# Designing a nanobody against barnase inhibitor

Target, barnase inhibitor from Gammaproteobacteria: MKHLGLDLRPGIVRLEDPLDADAVVERLAAAGFCAVRVDRAPVFDRETLMHALYQALQLPAWFGFNLDALADALAALEAINGRRWVLVFQDFTVLEDSDPELAETFCEIVDEACALPKAGLVAAVLLAGRT

Starting nanobody, numbered sequentially along the chain: EVKLVESGGGLVQPGGSLRLSCAASGSAISIYYVGWYRQTPGKQRDLVADIFIFGLIRYGDSVKGRFTISRDNTKNTVYLQMNSLKPEDTAVYYCYGEDSSGNEYWGQGTQVTVSS

A model of the two together, with the target as the first chain:
Amino acid sequence: MKHLGLDLRPGIVRLEDPLDADAVVERLAAAGFCAVRVDRAPVFDRETLMHALYQALQLPAWFGFNLDALADALAALEAINGRRWVLVFQDFTVLEDSDPELAETFCEIVDEACALPKAGLVAAVLLAGRT
Amino acid sequence: EVKLVESGGGLVQPGGSLRLSCAASGSAISIYYVGWYRQTPGKQRDLVADIFIFGLIRYGDSVKGRFTISRDNTKNTVYLQMNSLKPEDTAVYYCYGEDSSGNEYWGQGTQVTVSS
């Protein structure tokens, strides 16, 4: 019903319909973004969040695995061949339920990075989950 | 009103050192990203070094190992220590800043001349 592919707003984008994350990634890639699914395995705490982002964003081996390092890393992201990054979560409620303060802080970090004038990160798309 | 003011440029012999400063003044805002860029006549501004609010640092290939960028958030100041200077480092050096409200800031530039 609601469709993301029209205009992707900077920052956290929450979608209400039960969309498939892989389909959203494919649609965003076709629209010219570097889109990646973050929660290929469940993301429920700091360690799983940091490792998922490390892998999805191909962060350098010396990434610090903490929130300050993440804030700088997201702000420093560069477009690949003109394609800016979009993060996609199939079910962000897993993190919100298990660590709500971390989830809130992550969203703030994303919003700040996306608001920079030359941001390489456009958005994090949070889907309603499949079920 | 936020202003970026560069200082510390000048004339120096090859192999010498200079320390540039970029001071932010105005209302209390966080300058999230600060970069030093340099420009020679007829060319685009090139990134020399940059630093993010939590200390992530990047250097251009031609200055790595010779220049050091640092940040003192209590003074709202970013420094560029330039060692082992070469004639190729001669340029106008600009301080550039970004905040998380989407604003960009450029300083007025400071001349660095490396010559015998």
């Amino acid at each position: 019903m609601k469709h993301l592919g029209l205009d992707l707003r900077p920052g956290i984008v929450r979608l209400e319909d039960p969309l498939d994350a892989d389909a959203v990634v494919e649609r965003l890639a076709a629209a010219g973004f570097c889109a990646v699914r973050v929660d290929r395995a469940p993301v429920f705490d700091r360690e799983t969040l940091m490792h998922a982002l490390y892998q999805a964003l191909q962060l350098p081996a010396w990434f610090g695995f903490n929130l300050d390092a993440l804030a700088d890393a997201l702000a420093a992201l560069e477009a690949i061949n003109g394609r800016r990054w979009v993060l996609v979560f199939q079910d962000f409620t897993v993190l919100e339920d298990s660590d709500p303060e971390l989830a809130e802080t992550f969203c703030e970090i994303v919003d700040e990075a996306c608001a920079l004038p030359k941001a390489g990160l456009v958005a994090a798309v949070l889907l309603a989950g499949r079920t | 009103e936020v202003k970026l003011v560069e200082s510390g440029g000048g004339l120096v012999q090859p192999g010498g050192s200079l320390r540039l400063s970029c001071a932010a003044s105005g209302s209390a805002i966080s300058i999230y990203y600060v970069g030093w860029y340099r420009q020679t006549p007829g060319k685009q501004r090139d990134l020399v070094a940059d630093i993010f609010i939590f200390g992530l640092i990047r250097y251009g290939d031609s200055v790595k190992g010779r220049f050091t960028i640092s940040r003192d958030n209590t003074k709202n100041t970013v420094y560029l220590q330039m060692n082992s200077l070469k004639p190729e480092d001669t340029a106008v050096y600009y301080c550039y800043g970004e905040d998380s409200s989407g604003n960009e800031y450029w300083g007025q530039g400071t001349q660095v001349t490396v010559s015998s």

Every structure and outcome here is computed, and none is measured.

## Around the three CDR loops

Design 1. Binder Leu56 rests against target Asp72 and hydrogen-bonds to it through the backbone, while binder Ser100 touches target Glu112. What do p.Leu56Ile and p.Ser100Asp do together?

Prediction: A large loss, with no reliable binding pose. The aspartate may repel target Glu112, but either substitution could be responsible.

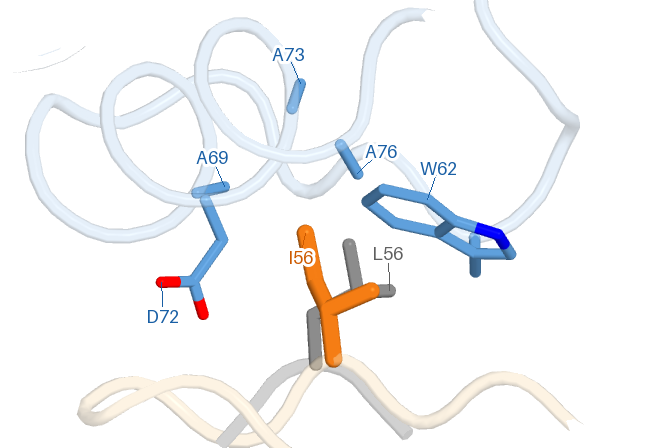
The substitution p.Leu56Ile (old side chain gray, new orange) near target Trp62, Asp72 and Ala76 (blue). The close-ups each come from a single predicted structure, whose polar contacts are dashed; the discussion ignores those that don't recur across predictions.

Design 2. Binder Gly102 shares a backbone-to-backbone hydrogen bond with target Ala115. What if p.Gly102Asn accompanies p.Leu56Val, beside target Asp72?

Prediction: The loss is large and the pose uncertain. Shortening the leucine or replacing the flexible glycine might each disturb a backbone contact.

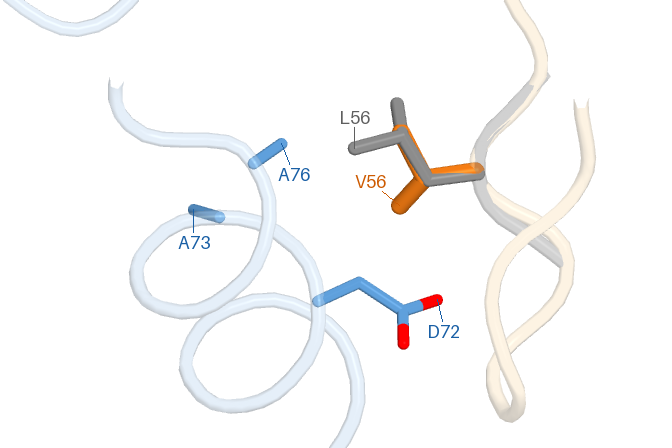
Here p.Leu56Val is overlaid on the earlier pose, near target Asp72, Ala73 and Ala76.

Design 3. Binder Tyr32 hydrogen-bonds to the target's Ala71 backbone and lies against its Ala75 and Leu116. How does p.Tyr32Asp fare with p.Gly102Phe, opposite target Ala115?

Prediction: The pair brings a large loss and no settled pose. Charge beside nonpolar residues and bulk in place of glycine are both plausible causes.

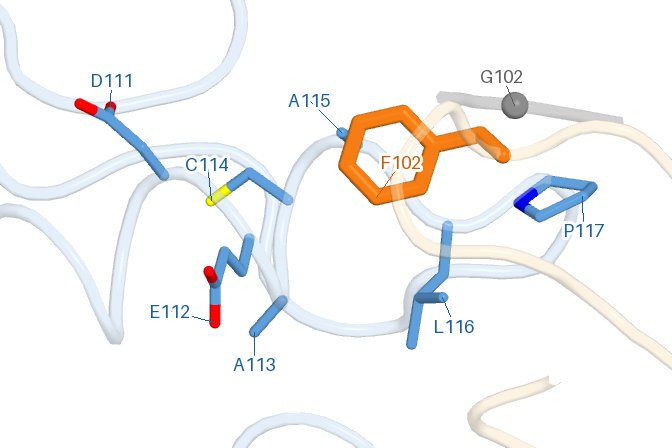
An overlay of p.Gly102Phe on the earlier pose, with target Asp111 through Pro117.

Design 4. Binder Ile29, in CDR1, makes no consistent target contact. What follows from p.Ile29Ser?

Prediction: A large loss, leaving the nanobody's placement unclear. Contacts do not explain this; the isoleucine may support the loop from within.

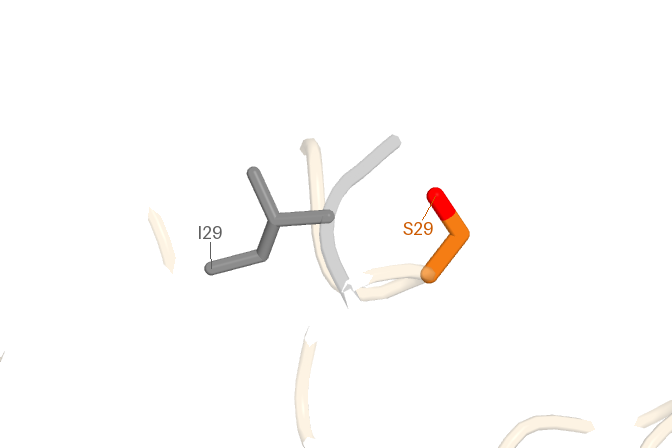
The earlier pose with p.Ile29Ser overlaid and no target residue close enough to draw.

Design 5. What does p.Gly102Ile do alone, where the binder's backbone bonds to target Ala115?

Prediction: It causes a large loss, without a dependable pose. A branched side chain probably hinders the close approach that glycine allows.

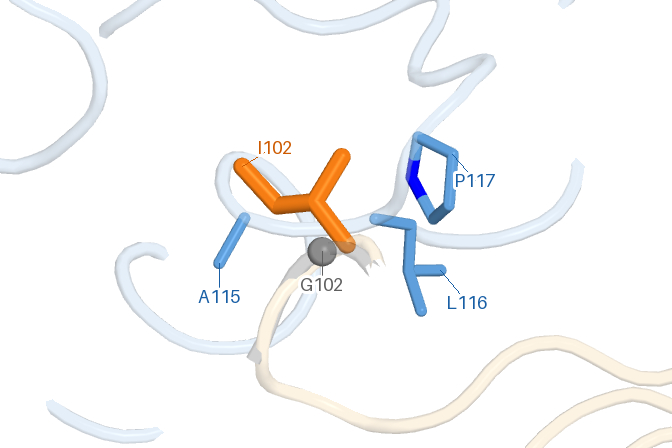
Target Ala115, Leu116 and Pro117, with p.Gly102Ile overlaid on the earlier pose.

Design 6. Binder Phe52 covers Asp72, Ala75 and Ala76 on a target helix. What happens when p.Phe52Thr joins p.Gly102Asn, facing target Ala115?

Prediction: A large loss results, and no clear pose emerges. Threonine likely covers less helix than a ring does, though the glycine substitution could also account for this.

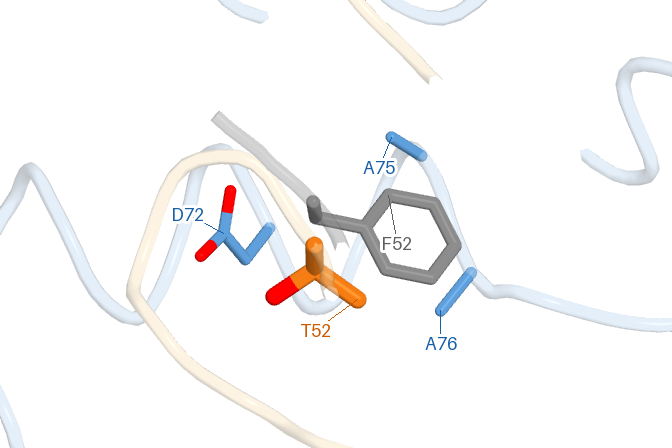
An overlay of p.Phe52Thr on the earlier pose, beside target Asp72, Ala75 and Ala76.

## The CDR1 tyrosines

Design 7. The incumbent, or best design so far, is still the starting nanobody, whose Tyr33 has no lasting target contact. What does p.Tyr33Asn do?

Prediction: A gain, making this the incumbent. Binder Asn33 only grazes target Leu116, but binder Tyr37 and Tyr96 now meet target Lys118, and binder Glu98 reaches target Leu116. Removing the bulky ring may let these neighbours settle closer.

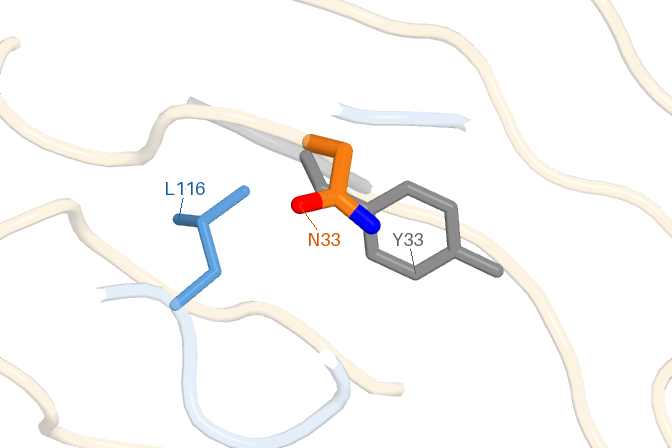
The substitution p.Tyr33Asn beside target Leu116.

Design 8. With Asn33 carried forward, binder Tyr32 lies against target Ala75 and Leu116. How does p.Tyr32Leu compare?

Prediction: It gives a loss. Leucine touches target Glu112 and Leu116 but gives up Ala75, while binder Glu98 picks up target Lys118. The flat, longer tyrosine probably spans this patch better.

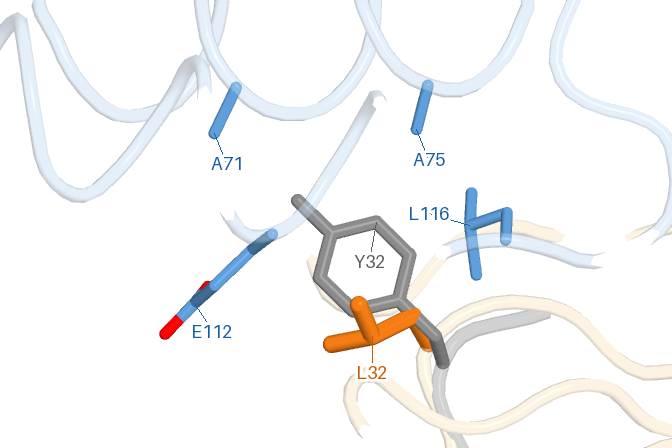
Target Ala71, Ala75, Glu112 and Leu116 around p.Tyr32Leu.

## Along the target helices

Design 9. Binder Ala28 has no regular target contact, and binder Ile53 just brushes target Asp72. What comes of p.Ala28Ile with p.Ile53Arg?

Prediction: A gain, and both join Asn33 in the incumbent. Binder Arg53 forms a salt bridge with target Glu112 and a backbone hydrogen bond to target Asp72; binder Ile28 makes no steady contact. Charge pairing on this acidic surface is the likelier explanation, although neither substitution is tested alone.

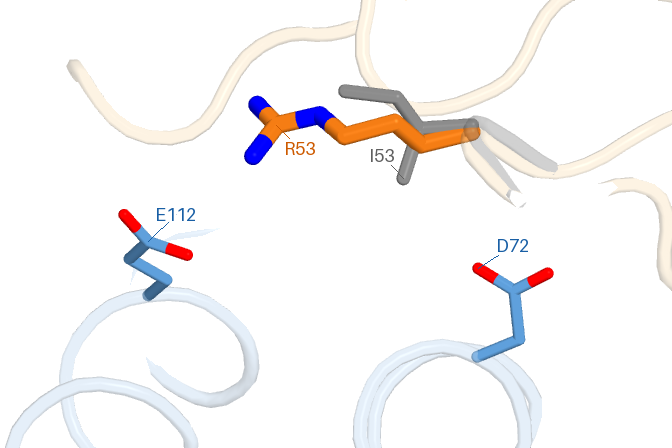
The substitution p.Ile53Arg with target Asp72 and Glu112.

Design 10. Binder Phe54 sits on target Asp68, Ala71 and Asp72, with a backbone hydrogen bond to the last. What is the effect of p.Phe54Lys?

Prediction: The result is a loss. Lysine forms a salt bridge with target Asp68 and keeps its Asp72 contacts, but leaves Ala71, and binder Arg53 loses its backbone bond to target Asp72. The charge pair apparently cannot replace the ring's fit.

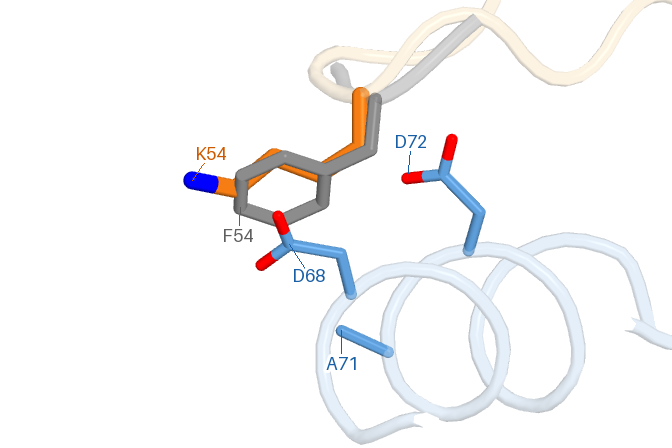
Target Asp68, Ala71 and Asp72 beside p.Phe54Lys.

Design 11. What if that same ring on the target helix undergoes p.Phe54Ile, while p.Ser100Pro replaces the serine touching target Glu112?

Prediction: A large loss, with the pose unresolved. Isoleucine may fit the helix poorly, or proline may distort CDR3.

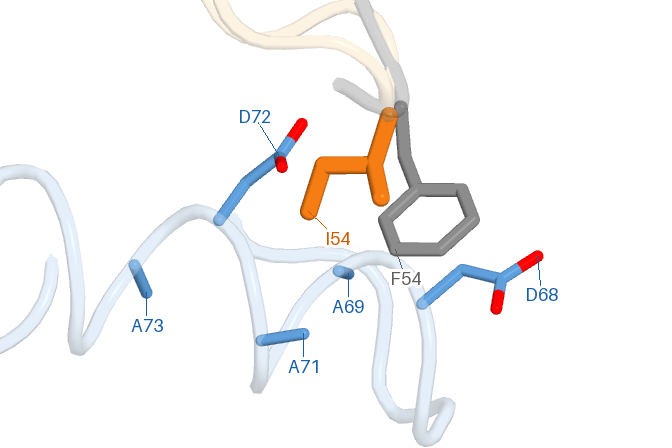
Here p.Phe54Ile is overlaid on the earlier pose, near target Asp68, Ala71 and Asp72.

Design 12. In the incumbent, Tyr32 bonds to the target's Ala71 backbone and touches its Ala75 and Leu116, while binder Gly102 skims target Ala115 and Pro117. How do p.Tyr32His and p.Gly102Thr fare?

Prediction: Together they yield a loss. Histidine retains only target Leu116, while threonine rests against target Ala115, so a side chain can fit at binder position 102 in this setting. The missing tyrosine contacts are a plausible cause, though not an isolated one.

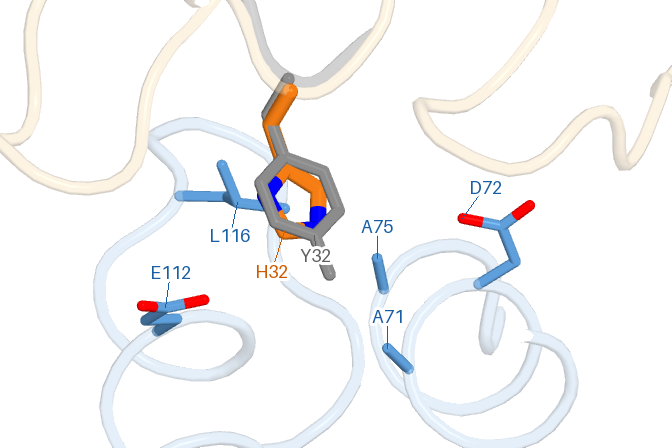
The substitution p.Tyr32His among target Ala71, Ala75 and Leu116.

Design 13. Binder Asp99 lightly touches target Ala115, Leu116 and Pro117. What happens with p.Asp99Tyr plus p.Phe54Arg, at the ring covering target Asp68, Ala71 and Asp72?

Prediction: The loss is large, and no pose is trustworthy. Arginine may share lysine's difficulty in replacing the ring, and tyrosine could crowd CDR3.

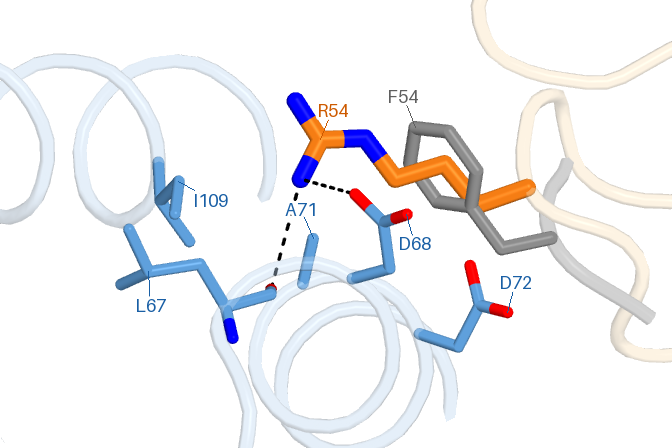
Target Asp68, Ala71, Asp72 and Ile109 around p.Phe54Arg.

Design 14. Binder Gly55, like Phe54, hydrogen-bonds through its backbone to target Asp72. What does p.Phe54Lys do alongside p.Gly55Lys?

Prediction: A large loss, without a convincing pose. Since p.Phe54Lys alone costs less, replacing the glycine seems to add harm, perhaps by straining the CDR2 turn.

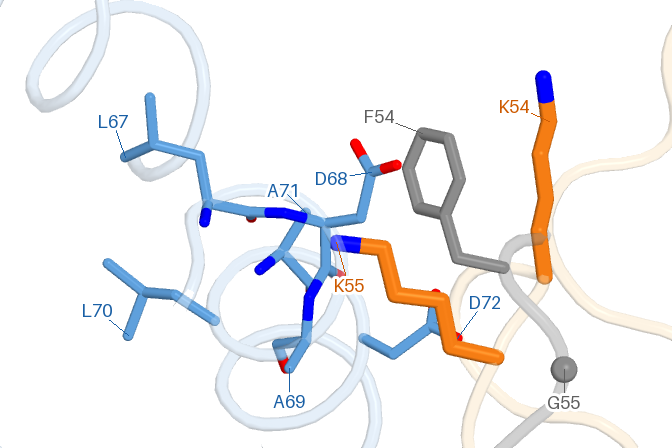
Both p.Phe54Lys and p.Gly55Lys overlaid on the earlier pose, with target Leu67 through Asp72.

## At the target loops

Design 15. Binder Arg58 lies against target Glu78, forms a salt bridge with it and hydrogen-bonds to the target's Ala76 backbone. What follows from p.Arg58Asn?

Prediction: It produces a large loss. Asparagine only grazes target Ala76, Ala79 and Ile80, and binder Trp106 parts from target Lys118. A short, neutral side chain probably lacks the reach and charge to anchor this edge.

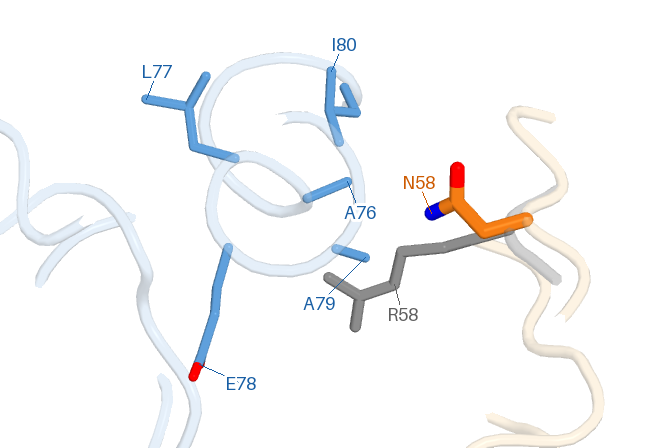
The substitution p.Arg58Asn beside target Ala76 through Ile80.

Design 16. Binder Glu98 contacts target Leu116 and Pro117 and hydrogen-bonds to the target's Lys118 backbone. How does p.Glu98Phe compare?

Prediction: A large loss. Phenylalanine keeps the packing but cannot make the hydrogen bond. Binder Tyr37 and Trp106 lose target Lys118, although binder Tyr32 now touches target Glu112. The glutamate's bond may hold this target loop against the nanobody framework.

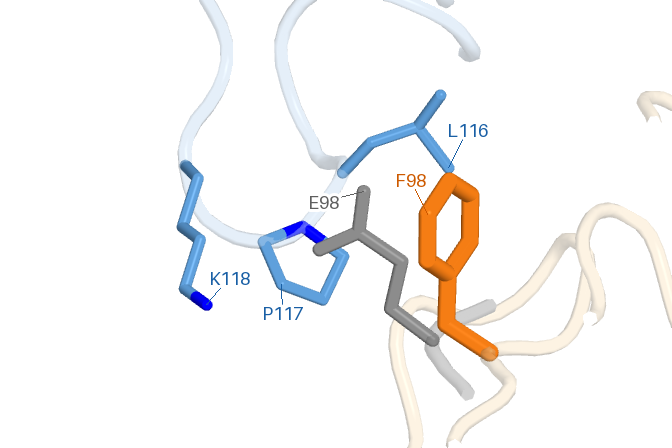
Target Leu116, Pro117 and Lys118 around p.Glu98Phe.

## The whole interface

The best design carries p.Ala28Ile, p.Tyr33Asn and p.Ile53Arg, for a large predicted gain over the start and a confidently modelled interface.

Final nanobody: EVKLVESGGGLVQPGGSLRLSCAASGSIISIYNVGWYRQTPGKQRDLVADIFRFGLIRYGDSVKGRFTISRDNTKNTVYLQMNSLKPEDTAVYYCYGEDSSGNEYWGQGTQVTVSS

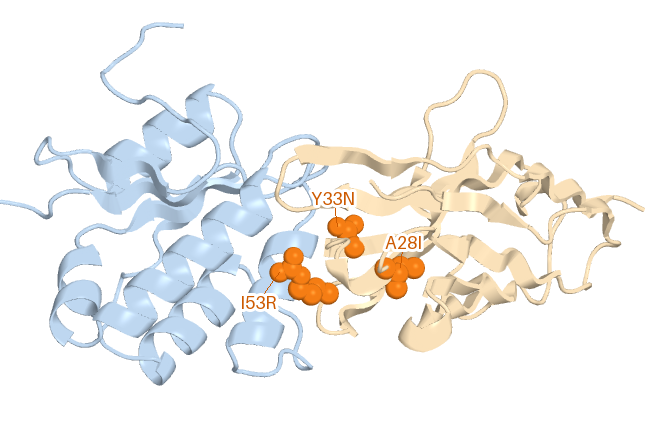
The final complex, with the target pale blue, the binder pale orange and side chains that differ from the start as orange spheres.

Along the target helices, the predictions favor aromatic side chains at binder positions 32, 52 and 54, and a CDR2 backbone that hydrogen-bonds to target Asp72 from positions 53 through 56. They also favor binder Arg58 opposite target Glu78 and binder Arg53, tested only alongside Ile28, opposite target Glu112.

At the target loop from Leu116 to Lys118, they favor a hydrogen-bonding glutamate at binder position 98, supported by binder Tyr37, Tyr96 and Trp106, and the smaller asparagine over tyrosine at binder position 33.

They argue against trading the binder's Phe54 ring for a positive charge, shortening Arg58, making Glu98 nonpolar or replacing Ile29 with serine. Binder Gly55 and Gly102 appear best left as glycines. Keeping binder Phe52, Leu56 and Ser100 also looks prudent, though that evidence comes only from paired substitutions.